Designing a minibinder against the toxin YafO

The binder covers a surface of YafO, a toxin from Pasteurellaceae, where loops, helices and strands bring together aromatic and aliphatic side chains interspersed with charged ones.

Target sequence: MNIAHTRLFATHFDTESALFTFVNRFREWKENGEESSYYFGKDGFYSPIRSGLKHVHLVPIINLQAKNHWDRNWKIGSRRTSDTCLVYVEDNHDYLLISILPEPLAHAIAEQKEEKYRKTMAYFWQIAEQFFYYRNIIA

Starting binder, three helices in 67 residues: MTREEAELVLYRLILIAYFAGGREDPEAVARRIARRFLSRVSDPEIRRQIEEVLEELLEKYRRQKAQ

Predicted structure:
């Protein structure tokens, strides 16, 4: 299992230690199965399905109602959802971490109602294509 | 830096600190992270925007706690 990240993803972190910890929690999730991590929830492909571009819901911190719902679903083994996601690429057992999109940005980009969000989504598709087909990290 | 960009940066840092830390109180995490971030920002307008976003975020959190 190989887990890479974009330079964009690295800019989200104020220390290398924090980045390393996040990558390790992602590795644990993928090694131990979908229901094994408190931190990662509902996982799915972006549409249309190509180039391995996916998102996974992340534990909500600031929205207390969302966090309480997440914690309840964790305790009862139900699927956990939130409005915060990690955008990543999956190709077999190789992964590229692209970006974390908290609410409201995650919804805004997915809905693509403004030009800047459409450009952002197009850029994620380009990053996914380059990694999936060419093992090139362009971001 | 726009207000939206400041909010995004702060939300990401809080989330990441939660991944690295433990199950600390979200308000305590947010204040610690904002203080650390602000210590690296010299532009007064950016500092004011970050402080405003922090206080709005904490106000929303407290309102939800009261419900």
């Amino acid at each position: 299992m190989n887990i890479a990240h974009t330079r964009l993803f690295a800019t989200h972190f104020d220390t290398e230690s924090a980045l390393f910890t996040f990558v390790n929690r992602f590795r644990e999730w993928k090694e131990n199965g979908e229901e094994s991590s408190y931190y990662f929830g509902k996982d799915g492909f972006y549409s249309p399905i190509r180039s391995g571009l996916k998102h996974v819901h992340l534990v909500p911190i600031i929205n207390l109602q969302a966090k309480n719902h997440w914690d309840r679903n964790w305790k009862i083994g139900s699927r956990r959802t939130s409005d915060t996601c990690l955008v990543y690429v999956e190709d077999n057992h190789d992964y590229l971490l692209i970006s974390i999109l908290p609410e409201p940005l995650a919804h805004a980009i997915a809905e693509q109602k403004e030009e800047k969000y459409r450009k952002t989504m197009a850029y994620f598709w380009q990053i996914a294509e380059q990694f999936f087909y060419y093992r090139n990290i362009i971001a | 830096m726009t207000r939206e960009e400041a909010e995004l940066v702060l939300y990401r840092l809080i989330l990441i600190a939660y991944f690295a830390g433990g199950r600390e109180d979200p308000e305590a995490v947010a204040r610690r992270i904002a203080r650390r971030f602000l210590s690296r920002v010299s532009d007064p307008e950016i500092r004011r925007q970050i402080e405003e976003v922090l206080e709005e975020l904490l106000e929303k959190y407290r309102r939800q706690k009261a419900q």

At the start, binder helix 1 lies against target residues including H12, F13, F22, Y39, I61 and P102. Helix 2 reaches target D14, and helix 3 meets target I62 and L64. All structures and outcomes here are computed, with binding judged from modelled complexes rather than measured. Each variant is made from, and compared with, the parent sequence, meaning the best design so far. Changes always refer to binder residues.

What does Y11→K in helix 1 do?

Prediction: The variant is a better predicted binder and becomes the parent sequence. Tyrosine rests against target P102, while lysine keeps that contact and adds a hydrogen bond to the backbone of target E103. Its long, flexible chain probably supplies both packing and a well-placed donor.

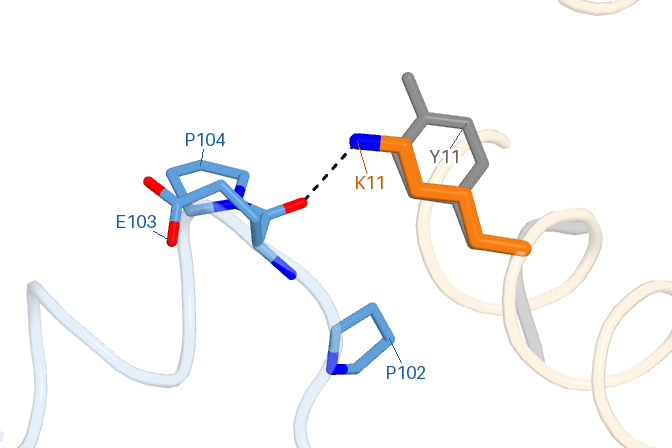
Y11→K beside target P102, E103 and P104, with the old side chain gray, the new one orange and target residues blue. Here and below, any dashes link polar atoms that lie close in one sampled model; a bond that most other predictions lack is treated as absent in the text.

What follows from L8→E in helix 1 with V29→L in helix 2?

Prediction: This is a far better predicted binder, and both changes carry forward. Position 8 keeps target P102 but loses target L105. L29 grazes target I61, where valine has no steady contact. These small differences do not explain so large a gain.

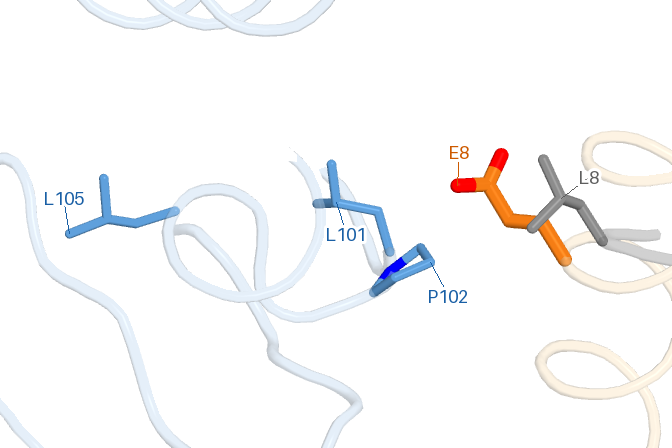
L8→E near target L101, P102 and L105.

How does A20→G in helix 1 fare with R36→L in helix 2?

Prediction: The pair makes a far poorer predicted binder, which cannot be placed reliably on the target. In the parent sequence, A20 lightly touches target A18, T21 and R25, and R36 forms a salt bridge with target D14. Leucine cannot make that bridge, and glycine may loosen the helix.

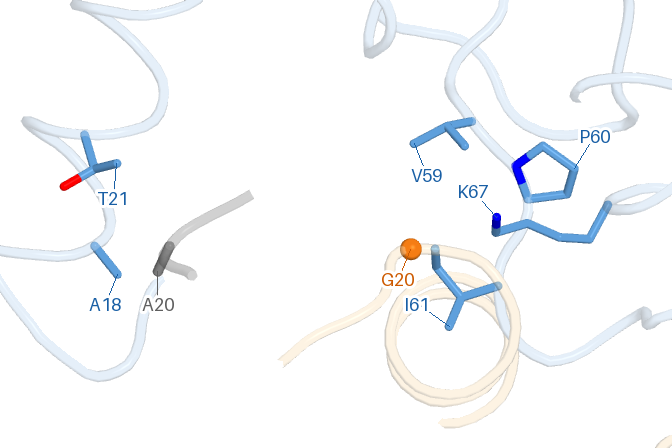
A20→G, with the variant laid onto the parent sequence's pose, near target A18, T21 and V59.

What happens with E8→D and I16→F, both in helix 1?

Prediction: The result is a much poorer predicted binder. D8 still meets target P102. F16 keeps isoleucine's contacts with target H12, F13 and I100 and adds target F22, but binder R23 loses its hydrogen bond to target Y39. The larger ring may shift the helix.

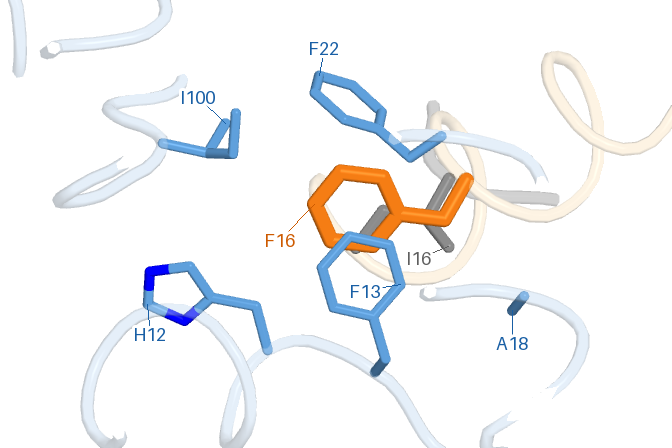
I16→F among target H12, F13, F22 and I100.

What if helix 1 takes E7→Q, K11→Q and I16→E?

Prediction: It is a far poorer predicted binder, with no dependable bound arrangement. In the parent sequence, E7 has no steady contact and K11 now only brushes target I62 and D83, while I16 nestles against target H12, F13 and I100. Burying a charge at 16 is a plausible cause, though not an isolated one.

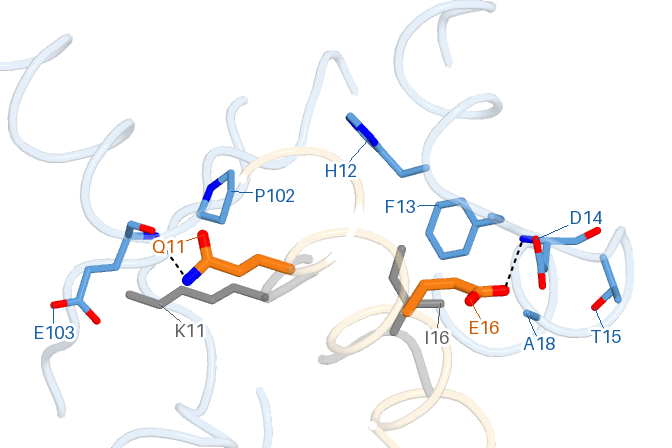
I16→E and K11→Q with target H12, F13, D14, P102 and E103.

What is the effect of R12→M alone, in helix 1?

Prediction: This single change gives a far poorer predicted binder whose placement is uncertain. Arginine lies against target H12 and I100, hydrogen bonding to the former and to the backbone of the latter. Methionine offers a long chain without those donors, suggesting that packing alone is insufficient here.

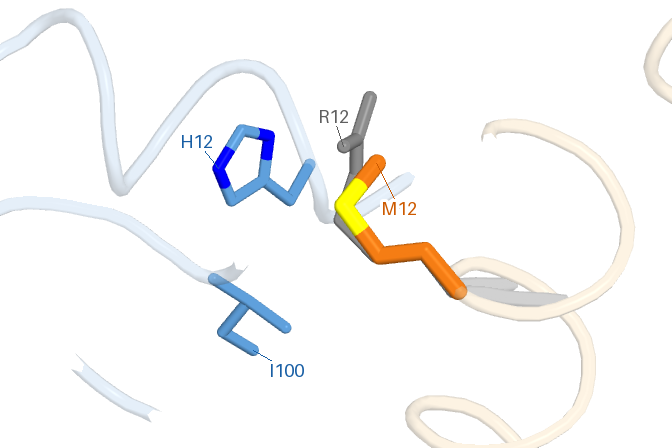
R12→M beside target H12 and I100.

How do E4→I and Y18→R in helix 1 combine with P26→A in helix 2?

Prediction: They make a much poorer predicted binder. Y18 spreads across target Y38, Y39, V59 and I61, of which arginine retains only I61. Position 4 loses a faint contact with target K113, and position 26 stays marginal. Losing the aromatic face seems the likeliest cost.

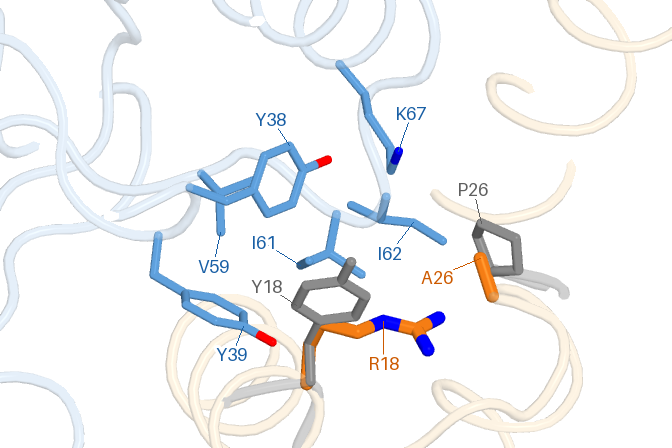
Y18→R and P26→A with target Y38, Y39, V59, I61 and I62.

What comes of L13→E in helix 1?

Prediction: A far poorer predicted binder results. Leucine only skims target H12, but glutamate puts a negative charge near target D14, and binder R12 loses its hydrogen bond to target H12. Repulsion probably disturbs this part of the interface.

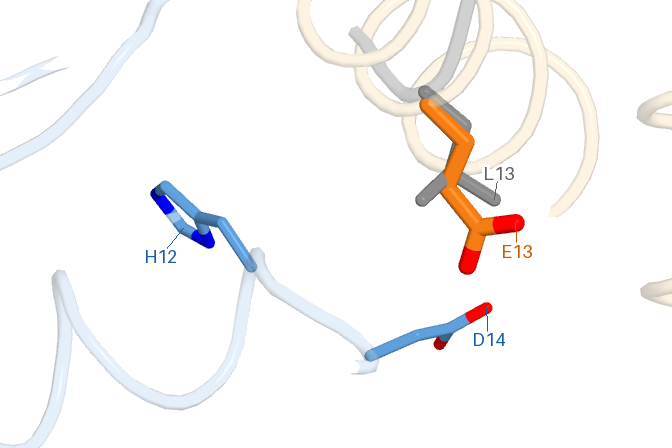
L13→E next to target H12 and D14.

What about E5→I, Y18→L and F19→Y, all in helix 1?

Prediction: This is a much poorer predicted binder, and the model finds no convincing fit. In the parent sequence, E5 hardly reaches target K116, Y18 covers target Y38, Y39, V59 and I61, and F19 sits among target F22, R25, Y39 and F40. Removing one ring and adding a hydroxyl to the other could each spoil the packing.

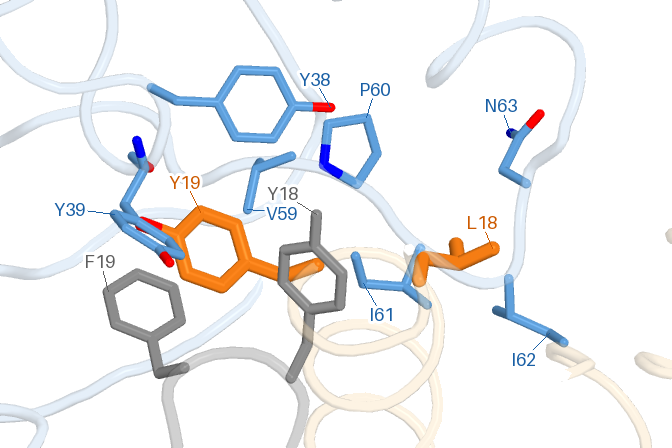
F19→Y and Y18→L, with the variant laid onto the parent sequence's pose, near target Y38, Y39, V59 and I61.

Where do E4→D in helix 1, R23→Y in the following loop and Y61→N in helix 3 lead?

Prediction: They yield a far poorer predicted binder. D4 has no steady contact, and Y23 lacks arginine's hydrogen bond to target Y39. N61 only brushes target I62 and L64, against which tyrosine packs. Either of the last two losses could matter.

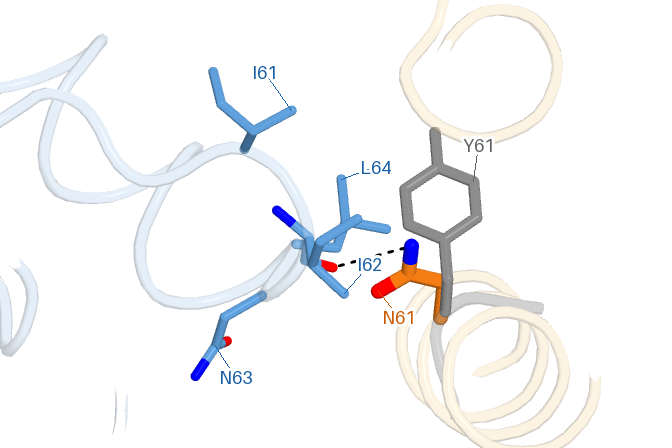
Y61→N by target I61, I62, N63 and L64.

What do E4→D, R40→E and Q64→R, one in each helix, produce?

Prediction: The variant is a far poorer predicted binder without a trustworthy pose. In the parent sequence, E4 is peripheral, R40 just reaches target D14, and Q64 hydrogen bonds to target N63 and the backbone of target L64. Glutamate may repel target D14, and arginine may fit glutamine's site badly.

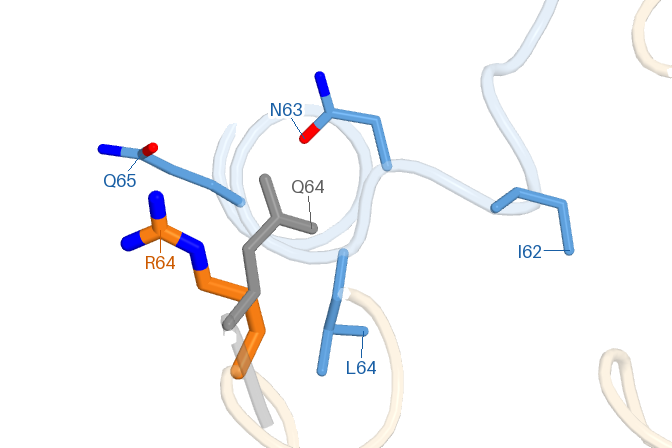
Q64→R near target I62, N63, L64 and Q65.

How do E4→K and F19→Y in helix 1 fare with K60→F in helix 3?

Prediction: Together they give a much poorer predicted binder, whose position on the target is unresolved. E4 and K60 have little or no target contact to lose. Suspicion falls on the added hydroxyl in F19's largely aromatic pocket, although neither variant carrying it isolates it.

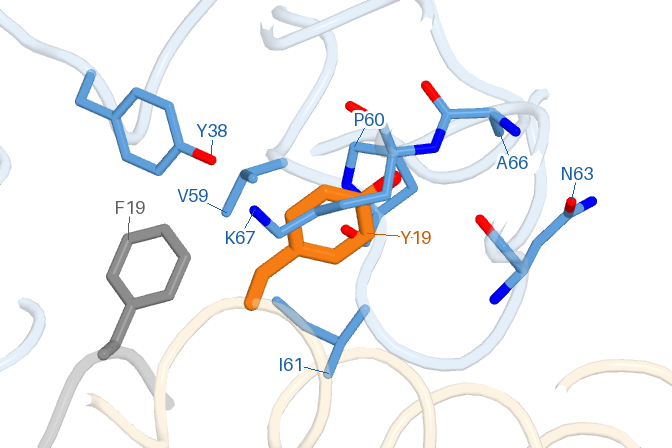
F19→Y, with the variant laid onto the parent sequence's pose, near target Y38, V59 and I61.

What results from E4→G and I16→V in helix 1 with R23→H in the loop?

Prediction: This is a better predicted binder, and all three changes enter the parent sequence. H23 keeps the hydrogen bond to target Y39, adds packing against it, and removes arginine's positive charge from beside target R25. V16 retains only target F13 of isoleucine's partners, and G4 has no steady contact. Relief of repulsion may help, but the credit cannot be divided.

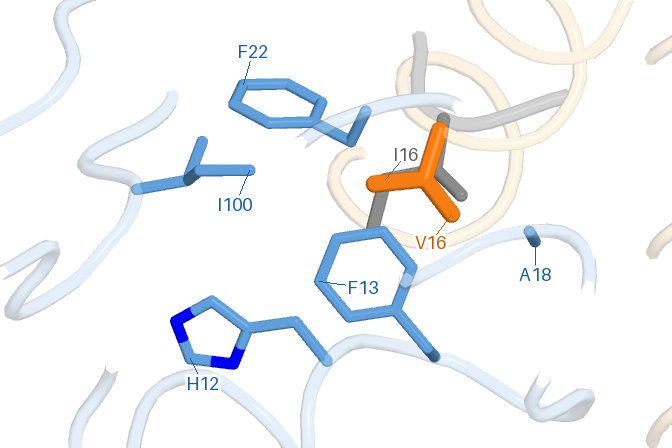
I16→V among target H12, F13, F22 and I100.

What happens when helix 1 takes L13→I and L15→I?

Prediction: The design becomes a far poorer predicted binder. L13 now packs against target D14, and L15 against target L58 and I100, whereas both isoleucines make only glancing contacts. Branching closer to the backbone probably gives a less suitable shape despite the equal size.

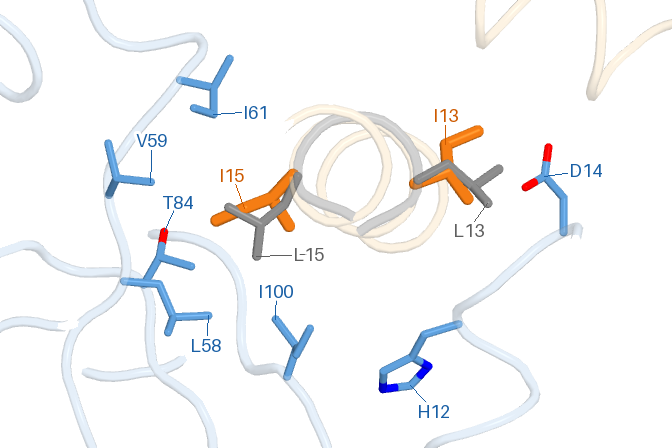
L15→I and L13→I with target H12, D14, L58 and I100.

How does A20→G in helix 1 combine with P26→F and R36→L in helix 2?

Prediction: The combination is a much poorer predicted binder. F26 packs against target I61 and I62, which proline only grazes. However, G20 gives up alanine's packing with target A18 and T21, and L36 loses the salt bridge to target D14. The new ring apparently cannot compensate.

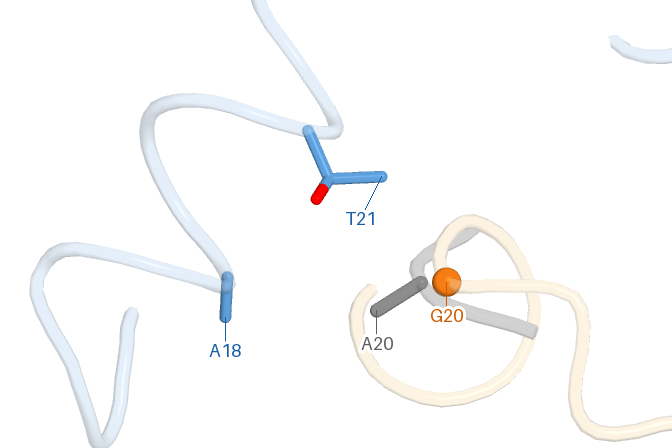
A20→G beside target A18 and T21.

What do F19→I and A20→G do in helix 1?

Prediction: They make a poorer predicted binder. I19 keeps target F22 and Y39 and its backbone hydrogen bond to target R25, but trades packing with target R25 and F40 for L58 and V59. G20 touches the target only lightly. The replacement hydrophobic contacts may limit the damage.

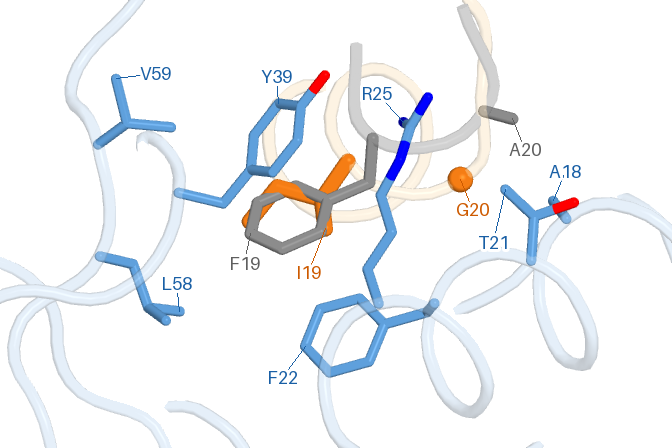
F19→I and A20→G with target A18, T21, F22, R25, Y39, L58 and V59.

What follows from F19→L in helix 1 with H23→R in the loop?

Prediction: A far poorer predicted binder emerges. L19 keeps phenylalanine's contacts except for target F40, while R23 loses histidine's packing and hydrogen bond with target Y39. Either ring, or both, may be important on this aromatic patch.

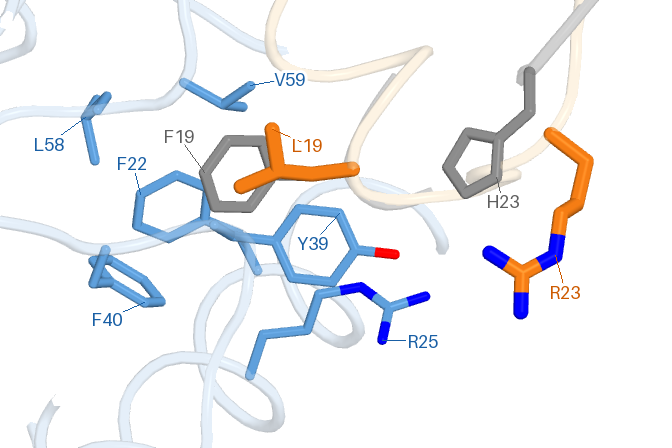
F19→L and H23→R near target F22, R25, Y39 and F40.

What does R36→L in helix 2 do by itself?

Prediction: It makes a far poorer predicted binder. The salt bridge to target D14 disappears, as does binder L13's packing against that residue. The charge pair therefore appears important, and its loss could account for both earlier variants containing this change.

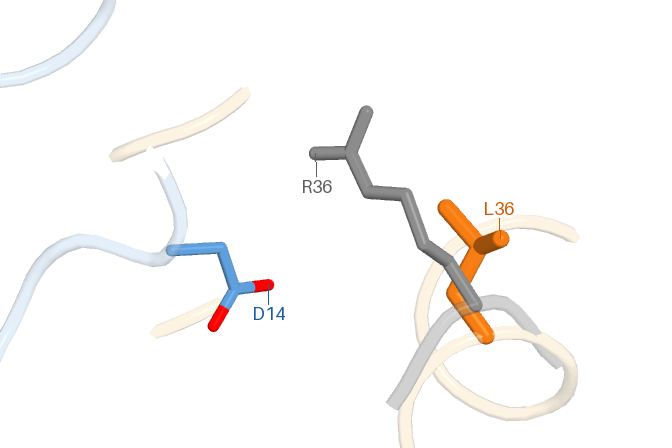
R36→L opposite target D14.

What is the effect of E8→L in helix 1?

Prediction: The variant is about as good a predicted binder, and the parent sequence keeps E8. Both side chains lie against target P102 and L105, so the charge seems unimportant. This hints that V29→L drives the earlier gain, perhaps through packing within the binder, although the surrounding sequence now differs.

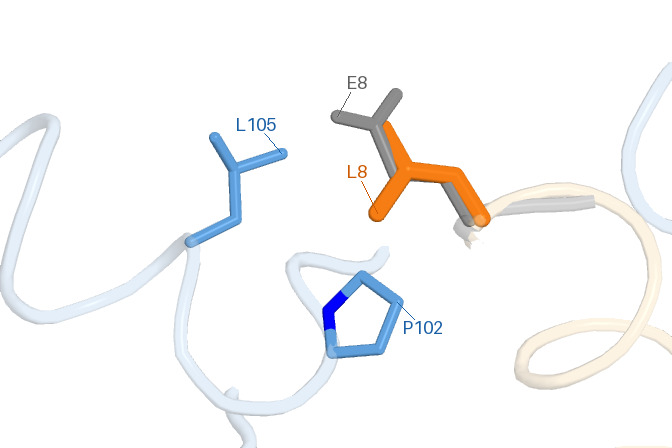
E8→L beside target P102 and L105.

The best design overall carries E4→G, L8→E, Y11→K, I16→V, R23→H and V29→L. It is a far better predicted binder than the start, with a confidently modelled interface.

Final sequence: MTRGEAEEVLKRLILVAYFAGGHEDPEALARRIARRFLSRVSDPEIRRQIEEVLEELLEKYRRQKAQ

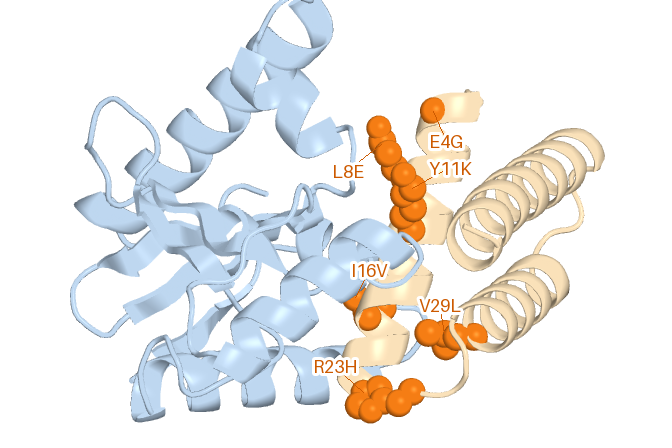
The final complex, with the target pale blue, the binder pale orange and side chains that differ from the start as orange spheres.

Against YafO, the predictions favor a binder with long, basic side chains at specific polar sites. Single changes support K11 reaching the backbone of target E103, R12 bonding to target H12 and I100, and R36 pairing with target D14. Binder position 8 accepts either glutamate or leucine.

With less certainty, because the changes come in groups, the predictions favor binder leucines at 13, 15 and 29, a modest aliphatic side chain at 16 and alanine at 20. They also favor the rings of binder Y18, F19 and H23 around target Y39, and binder Y61 and Q64 along target I62 to L64. They disfavor an acid near target D14 or the loss of arginine at binder position 12 or 36, and probably also charge or bulk at 16, a hydroxyl at 19, and removal of the rings at 18 and 19.